The target is a response regulator receiver protein from Burkholderiaceae, and the sequence used here may be a single domain of it. The site runs along one helix and the strand that follows, and takes in parts of the neighbouring loops and helices.

Target sequence: MPHNANSMPGLWATRDFDAVMPPVAVLVVDDDAVMADALAAAFLAYGCRALVAAGGSAAFAIPETWVPHVVILDIEMPDCDGFSVAKAMRRSIRFATVPIIAHSSLAEAEVVERGIEVEIDAFYRKGLPLHGLLQMIEYLAPVRYL

The starting design is a minibinder of 68 residues: NSEPKKFEVEVKLEKNGKILTVDVTVIDHPNGIMEPPGGGLKEPSKDMDLLDQFVEKVAAKVKEKKAQ

Predicted complex (target, then binder):
């Protein structure tokens, strides 16, 4: 049970997160193939399932049988406003309740107000060590066996 | 119309004084849909230092390939 939304840096949402059956499925939405592929490769190496979509249209085009447990969404895509993508996800049946982590090189203070407005759940700054991001994923998509 | 481009990058990781050489298959889709990377570690790892090296070195190698 989460005790306090402020117990994890970068967590914006106050809602509870449902447990998921492993392996955790992570969708990386980022049009920078360099970082997206590297991150997805690391998630696979960690034991997650991962898929990369180079923008909002690509994210909605992934096979419907591939069900993400967490979305890592680049806010700074030059041709695709990440806040608009998050808003569209919340209007869709597929992504309506899927945890979304804003992944940005901007300071958290620059994006938090708008991120909360479009129901993004958390923030992780680009360039920080992977283990913090993995801890956040585990919080947002806690694993339950059975 | 266009086929996704696949290329392999080789990364070298260090664990316990030993060098691990890992091949990663990167799939570059011209239409913005990317398949997940292939290859990688043969077994899942919870070694955060190894995983951080993996991210950094895969990114560097992909960047080199795309700069050509």
């Amino acid at each position: 049970m989460p005790h306090n939304a402020n117990s994890m840096p970068g967590l914006w949402a106050t809602r509870d997160f449902d447990a998921v059956m492993p392996p955790v499925a992570v969708l990386v939405v980022d049009d920078d193939a360099v970082m997206a592929d590297a991150l997805a490769a690391a998630f696979l190496a960690y034991g997650c399932r991962a898929l990369v979509a180079a923008g909002g249209s690509a994210a909605f085009a992934i096979p419907e049988t591939w069900v993400p447990h967490v979305v890592i969404l680049d806010i700074e895509m030059p041709d695709c406003d990440g806040f608009s993508v998050a808003k569209a996800m919340r209007r869709s049946i597929r992504f309506a309740t899927v945890p979304i982590i804003a992944h940005s090189s901007l300071a958290e203070a620059e994006v938090v107000e708008r991120g909360i407005e479009v129901e993004i759940d958390a923030f992780y700054r680009k360039g920080l060590p992977l283990h913090g991001l993995l801890q956040m994923i585990e919080y947002l998509a806690p694993v339950r066996y059975l | 119309n266009s086929e996704p481009k696949k290329f392999e990058v080789e990364v070298k990781l260090e664990k316990n004084g030993k060098i691990l050489t890992v091949d990663v298959t990167v799939i570059d889709h011209p239409n913005g849909i990317m398949e997940p990377p292939g290859g990688g570690l043969k077994e899942p790892s919870k070694d955060m230092d190894l995983l951080d090296q993996f991210v950094e070195k895969v990114a560097a190698k992909v960047k080199e390939k795309k700069a050509q």

Every structure and every change in binding described here is a computed prediction, with no measurement behind it. Each round alters the baseline, meaning the best design so far, and is judged against it.

Round 1 changes methionine 48 to glutamate. In the binder's helix, Met48 lies against the target's Tyr46, His131 and Leu134. The variant ranks worse, and the starting design remains the baseline. No reliable placement on the target emerges, so the new contacts are unknown. A likely reason is that a charged carboxylate gives up water and gains little in return on a largely nonpolar patch, which a flexible methionine can cover.

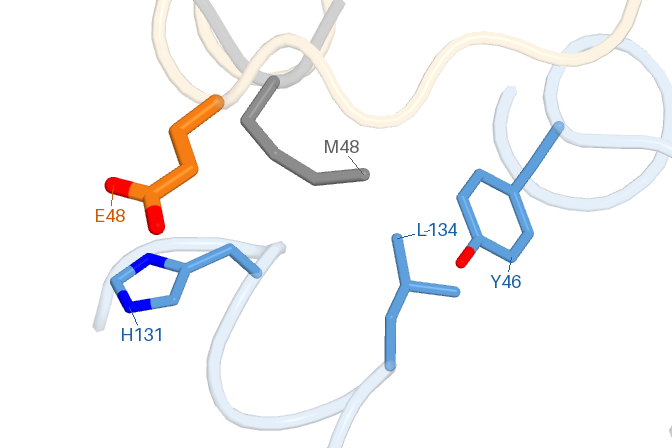
Methionine 48 to glutamate, with the old side chain in gray, the new one in orange and the target's Tyr46, His131 and Leu134 in blue. These views use one predicted model apiece and draw its polar contacts as dashes; the description keeps to bonds found in a majority of the models.

Round 2 combines isoleucine 33 to tyrosine with aspartate 52 to isoleucine. Ile33, in the binder's third strand, touches target Ala58 and Ala61. Binder Asp52, in the helix, meets target Pro129 and hydrogen bonds to the backbone of target Leu130. The pair is predicted to diminish binding greatly and is dropped. The bound arrangement is too uncertain to interpret. One replacement adds a ring and the other removes a charge, but the damage cannot be assigned to either.

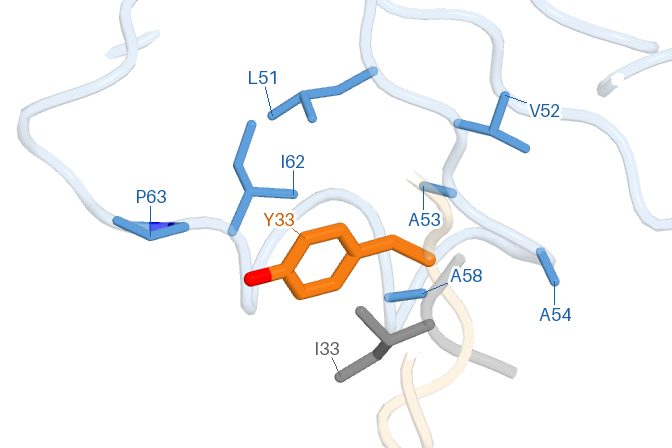
Isoleucine 33 to tyrosine, near target Leu51, Ala58, Ile62 and Pro63.

Round 3 takes proline 44 to isoleucine and leucine 51 to phenylalanine. Pro44 sits in a binder loop beside target Gly47, while Leu51 reaches from the binder's helix to target Ala45 and Tyr46. This is a far poorer predicted binder, and the baseline stands. With no dependable model of the complex, the cause stays open. Losing proline may loosen the loop, or the rigid ring may fit badly where leucine sat.

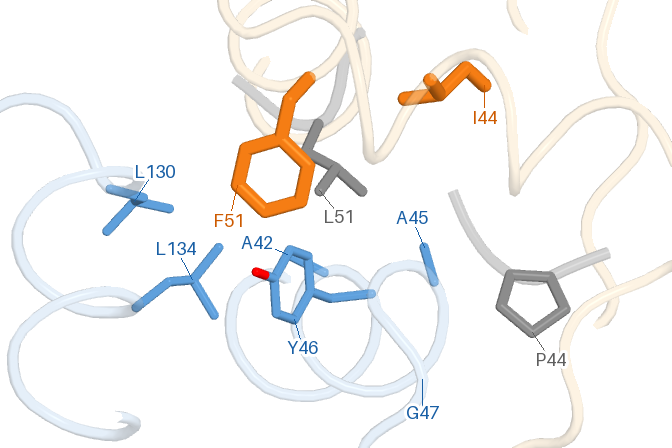
Leucine 51 to phenylalanine and proline 44 to isoleucine, with target Ala45, Tyr46, Gly47 and Leu130.

In round 4 the replacement is phenylalanine 54 to tryptophan. From the binder's helix, Phe54 covers target Ala41, Ala42 and Ala45. The modelled interaction gets weaker, so phenylalanine stays. The variant cannot be placed with confidence. Alanines leave the target's helical backbone close to the binder, and there is plausibly too little room for the larger indole ring.

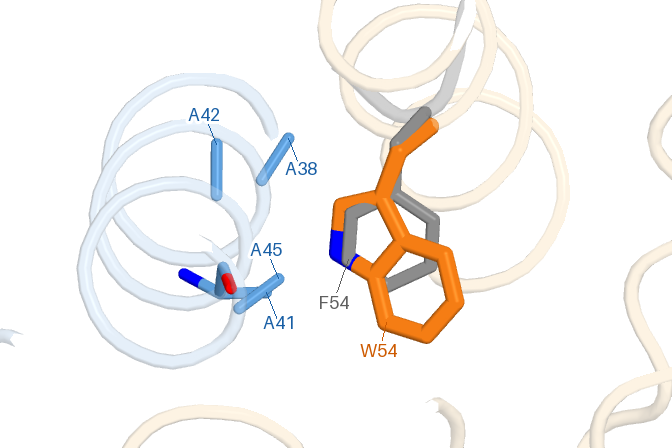
Phenylalanine 54 to tryptophan, opposite target Ala38, Ala41, Ala42 and Ala45.

Round 5 makes two replacements in the binder's loop, proline 36 to valine and serine 45 to isoleucine. Pro36 rests against target Ala50 and Leu51, and Ser45 shares a backbone hydrogen bond with target Ala45. Together they are predicted to boost binding greatly, and both enter the baseline.

Binder Val36 now faces Ala41 on the target's helix, while binder Ile45 keeps the backbone bond and adds nonpolar contact with target Ala45. Nearby, binder Leu51 shifts from target Ala45 to Ala42, binder Pro37 leaves target Ala41, and binder Pro44 draws away from target Gly47. The loop seems to resettle with branched hydrocarbon side chains over the alanine methyl groups, though the share due to each replacement is unknown.

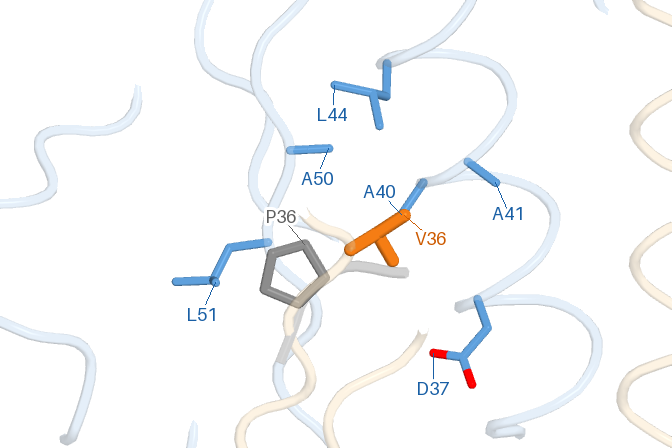
Proline 36 to valine, among target Asp37, Ala41, Ala50 and Leu51.

Round 6 changes lysine 66 to phenylalanine near the end of the binder's helix, where the lysine touches target Ala33. The replacement is expected to hurt and is not kept. Phenylalanine touches the same alanine, and a close approach of like charges, binder Asp28 and target Asp37, disappears. That should if anything be favorable, so the contacts do not explain the result.

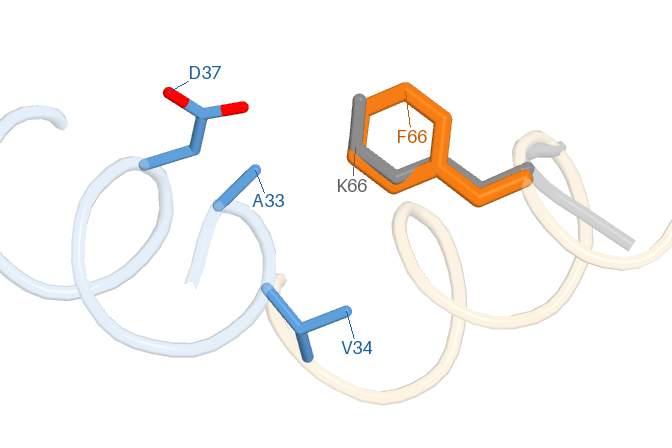
Lysine 66 to phenylalanine, beside target Ala33, Val34 and Asp37.

Round 7 takes valine 62 to leucine, one helical turn earlier. Binder Val62 contacts target Val34. The modelled interaction gets stronger, and Leu62 is carried forward. The leucine lies against target Asp37, which binder Met34 now also touches, while binder Leu51 loses contact with target Leu130. The longer side chain may bridge the gap between the helices more comfortably, although the small shifts elsewhere could matter too.

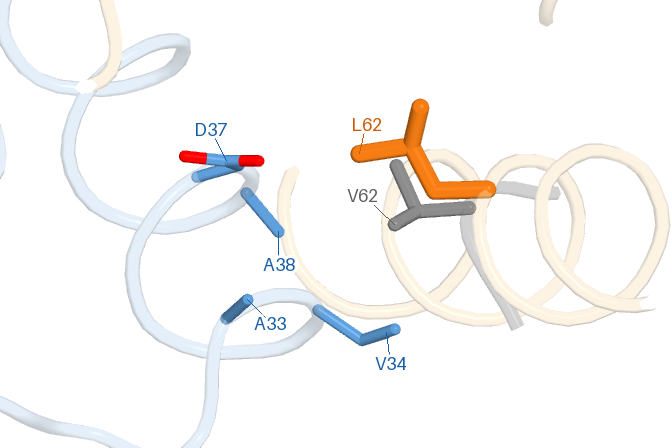
Valine 62 to leucine, with target Ala33, Val34, Asp37 and Ala38.

In round 8 the replacement is glycine 38 to valine. This binder loop residue only grazes target Leu44. The result is a better predicted binder and becomes the baseline. Binder Val38 settles on target Ala41, as does binder Val24. Binder Val36 gains contact with target Asp37 as binder Met34 loses it, binder Leu51 regains target Leu130, and binder Asp28 is no longer close to the like charge of target Asp37. Valine probably fills space that glycine left empty over the target's helix, and it may also steady the loop.

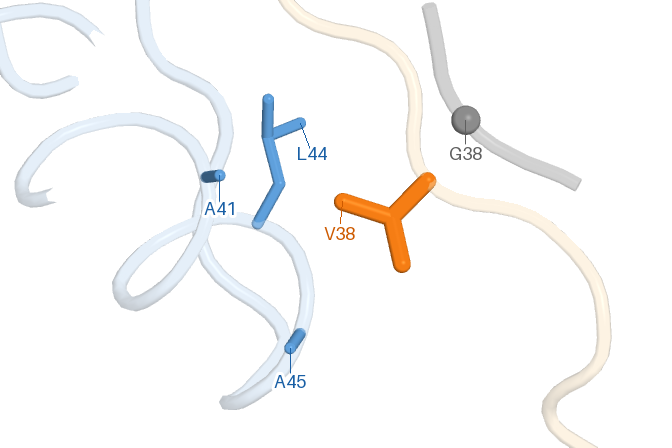
Glycine 38 to valine, with the old binder laid onto the new pose beside target Ala41, Leu44 and Ala45.

Round 9 changes methionine 34 to leucine in the binder's third strand. Met34 touches target Ala33, Val52 and Ala54, and its backbone hydrogen bonds to that of target Val52. Predicted binding is about the same, so the baseline keeps methionine. Leucine retains both the bond and the packing with target Val52 but misses the alanines. This suggests that the extra reach of methionine adds little.

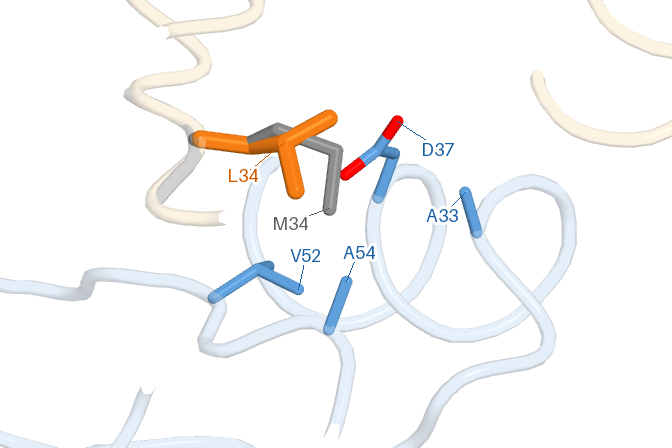
Methionine 34 to leucine, near target Ala33, Asp37, Val52 and Ala54.

Round 10 pairs isoleucine 33 to valine with isoleucine 45 to leucine. In the current baseline, binder Ile33 meets target Leu51, Ala61 and Ile62, and binder Ile45 holds target Ala45 through packing and a backbone bond. The ranking hardly moves, and neither replacement is adopted. Those contacts all survive, and binder Asn31 comes against target Ala61. Similar aliphatic side chains appear able to do the same work.

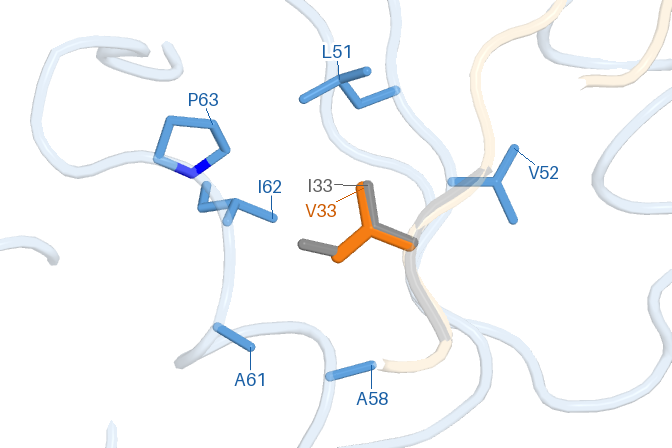
Isoleucine 33 to valine, facing target Leu51, Ala61 and Ile62.

Round 11 takes valine 58 to asparagine, where the binder's helix passes over target Ala38. The modelled interaction is essentially unchanged, and valine stays. Asparagine still touches that alanine. Binder Val38 gains target Leu44 and Ala45, while binder Val24 loses target Ala41. A polar group of modest size seems tolerable here, perhaps because its amide can still reach water.

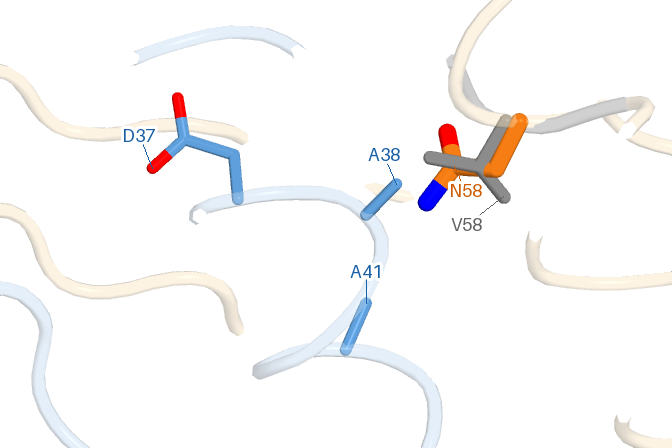
Valine 58 to asparagine, with target Asp37, Ala38 and Ala41.

Round 12 changes isoleucine 33 to tryptophan, at the binder position lying against target Leu51, Ala61 and Ile62. The variant ranks about level with the baseline, which is retained. Tryptophan keeps target Leu51 and Ile62 and trades Ala61 for Pro63, and binder Met34 slips off target Ala33. The position apparently has room for a large ring, so bulk alone is an unlikely explanation for round 2.

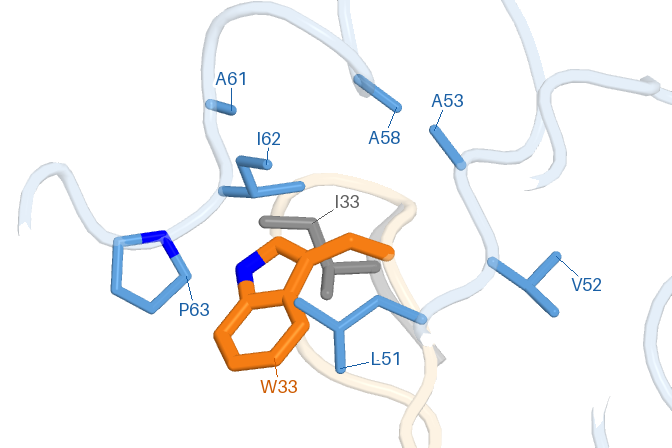
Isoleucine 33 to tryptophan, beside target Leu51, Ala61, Ile62 and Pro63.

In round 13 the replacement is phenylalanine 54 to leucine. The binder's ring spans target Ala41, Ala42 and Ala45. The change is expected neither to help nor to hurt, and it is set aside. Leucine reaches only Ala42 of that group, but binder Val36 picks up target Ala40 and binder Val55 picks up target Ala38. Read with round 4, this suggests that the interface can close around a smaller side chain more easily than it can admit a larger one.

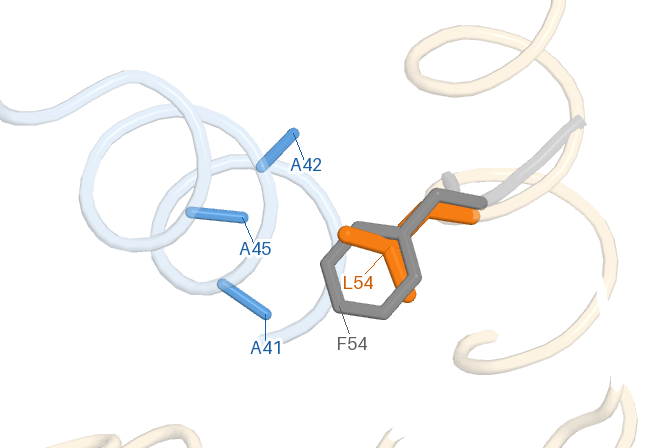
Phenylalanine 54 to leucine, over target Ala41, Ala42 and Ala45.

Round 14 takes lysine 63 to leucine. In the binder's helix, Lys63 now makes only glancing contact with target Val34. Predicted binding holds roughly steady, and the baseline is unchanged. Leucine does rest against that valine, but a contact at the rim of the interface may bury too little surface to matter.

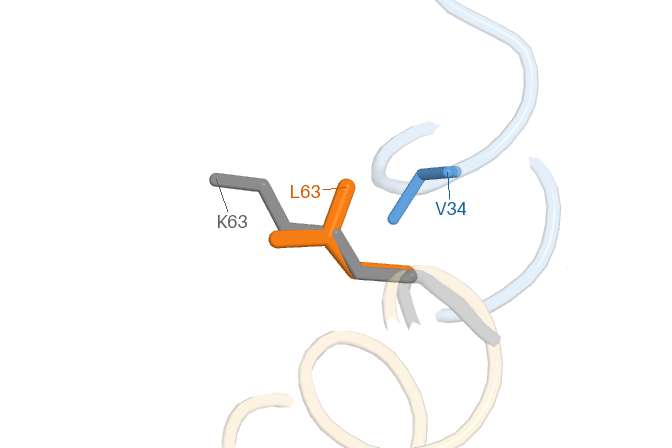
Lysine 63 to leucine, next to target Val34.

Round 15 combines methionine 34 to isoleucine with leucine 51 to glutamate. Binder Met34 touches target Ala33, Val52 and Ala54, with a backbone bond to the valine, and binder Leu51 sits among target Ala42, Tyr46 and Leu130. The modelled interaction gets much weaker, and both replacements are discarded.

Isoleucine keeps the backbone bond and touches target Asp37 and Val52, while glutamate holds on to target Tyr46 alone. Among other shifts, binder Asp28 again approaches the like charge of target Asp37. A carboxylate in a nonpolar hollow is a plausible cause, echoing round 1, but the branched isoleucine may contribute as well.

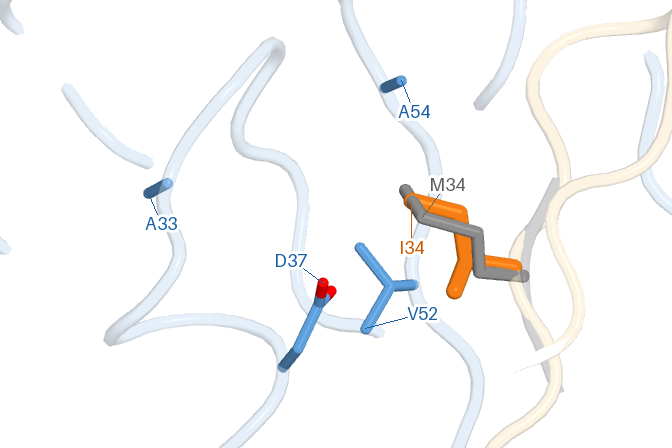
Methionine 34 to isoleucine, near target Ala33, Asp37, Val52 and Ala54.

Round 16 changes aspartate 52 to serine. Binder Asp52 contacts target Pro129 and hydrogen bonds to the backbone of target Leu130. The variant is a comparable predicted binder, and aspartate remains in the baseline. Serine makes no consistent contact with the target, so the hydrogen bond seems worth little overall, perhaps because water can replace it. Its loss alone probably does not account for round 2 either.

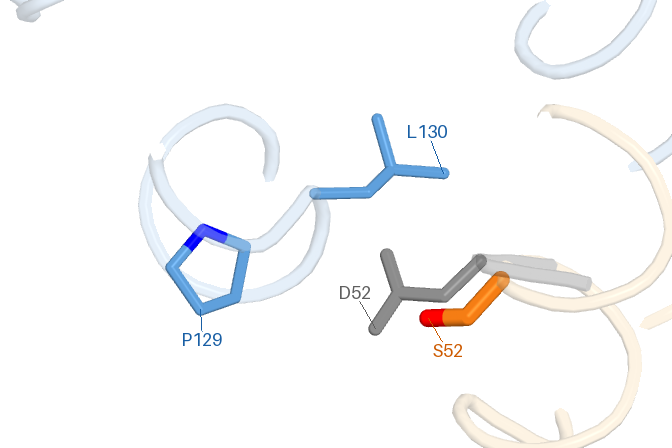
Aspartate 52 to serine, with target Pro129 and Leu130.

Round 17 takes isoleucine 33 to valine on its own. Binder Ile33 lies against target Leu51, Ala61 and Ile62. The design ranks about the same, leaving the baseline in place. Valine reaches the same residues, and binder Asn31 meets target Ala61 as in round 10. The extra carbon of isoleucine appears dispensable.

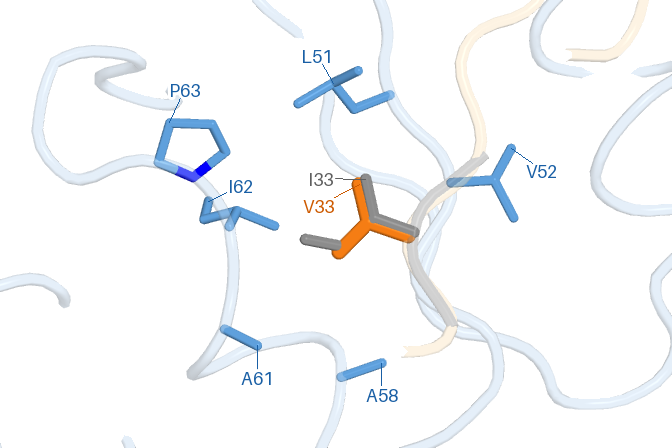
Isoleucine 33 to valine, among target Leu51, Ala58, Ala61 and Ile62.

Round 18 makes neighbouring replacements in the binder's loop, proline 44 to valine and isoleucine 45 to glutamine. Pro44 lightly brushes target Ala45, Tyr46 and Gly47, while Ile45 lies on target Ala45 and bonds to it backbone to backbone. The pair is expected to hurt badly and is not carried forward.

Valine only skims target Ala45. Glutamine moves over to target Tyr46, touching it and hydrogen bonding to its backbone, and the bond to target Ala45 is gone. Farther off, binder Val24, Ile33 and Met34 lose target Ala41, Ala61 and Ala54 respectively, and binder Asp28 nears target Asp37. A rearranged loop may be disturbing the wider interface, whether through the missing proline, the polar glutamine or both.

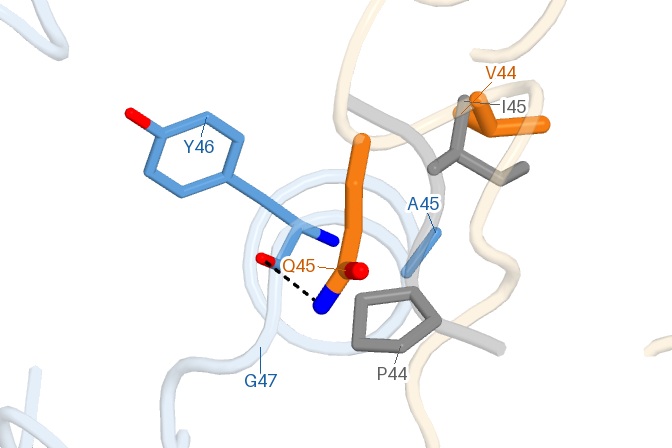
Isoleucine 45 to glutamine and proline 44 to valine, beside target Ala45, Tyr46 and Gly47.

The best design overall is the baseline set in round 8, a far better predicted binder than the start, with a confidently modelled interface. It carries proline 36 to valine, glycine 38 to valine, serine 45 to isoleucine and valine 62 to leucine.

Final sequence: NSEPKKFEVEVKLEKNGKILTVDVTVIDHPNGIMEVPVGGLKEPIKDMDLLDQFVEKVAAKLKEKKAQ

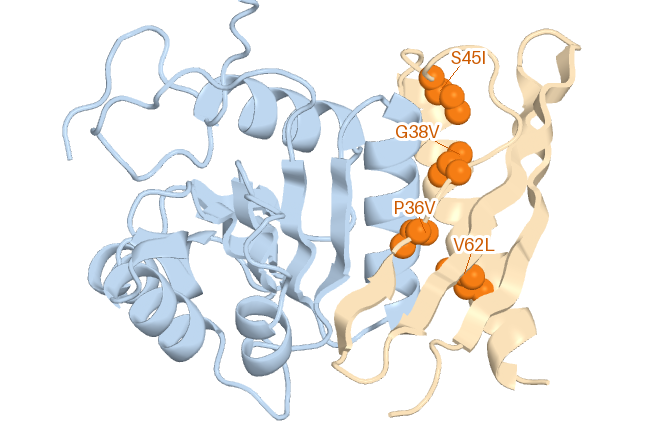
The whole final complex, with the target in pale blue, the binder in pale orange and the side chains that differ from the start as orange spheres.

The predictions favor a binder that covers the target's alanine-rich helix, especially Ala41, Ala42 and Ala45, with medium-sized nonpolar side chains. In the binder's loop, that means valine at 38, and valine at 36 together with isoleucine at 45, where leucine also appears acceptable. In the binder's helix, phenylalanine or leucine serves at 54, and Met48 and Leu51 extend the nonpolar cover around target Tyr46. Leucine is preferred to valine at binder position 62, although its contact with target Asp37 is not evident in the final complex.

The favored design also keeps backbone hydrogen bonds from binder Gly32 and Met34 to target Ala54 and Val52, and from binder Ile45 to target Ala45. Several binder side chains have latitude: 33 accepts isoleucine, valine or tryptophan, 34 accepts methionine or leucine, and serine at 52, asparagine at 58 or leucine at 63 each makes little predicted difference.

The predictions disfavor glutamate at binder position 48, tryptophan at 54 and phenylalanine at 66. Paired replacements, in which neither partner can be singled out, also argue against tyrosine at 33 with isoleucine at 52, and for caution in removing binder Pro44, putting isoleucine at 34 or glutamine at 45, or exchanging binder Leu51 for a charged or aromatic residue.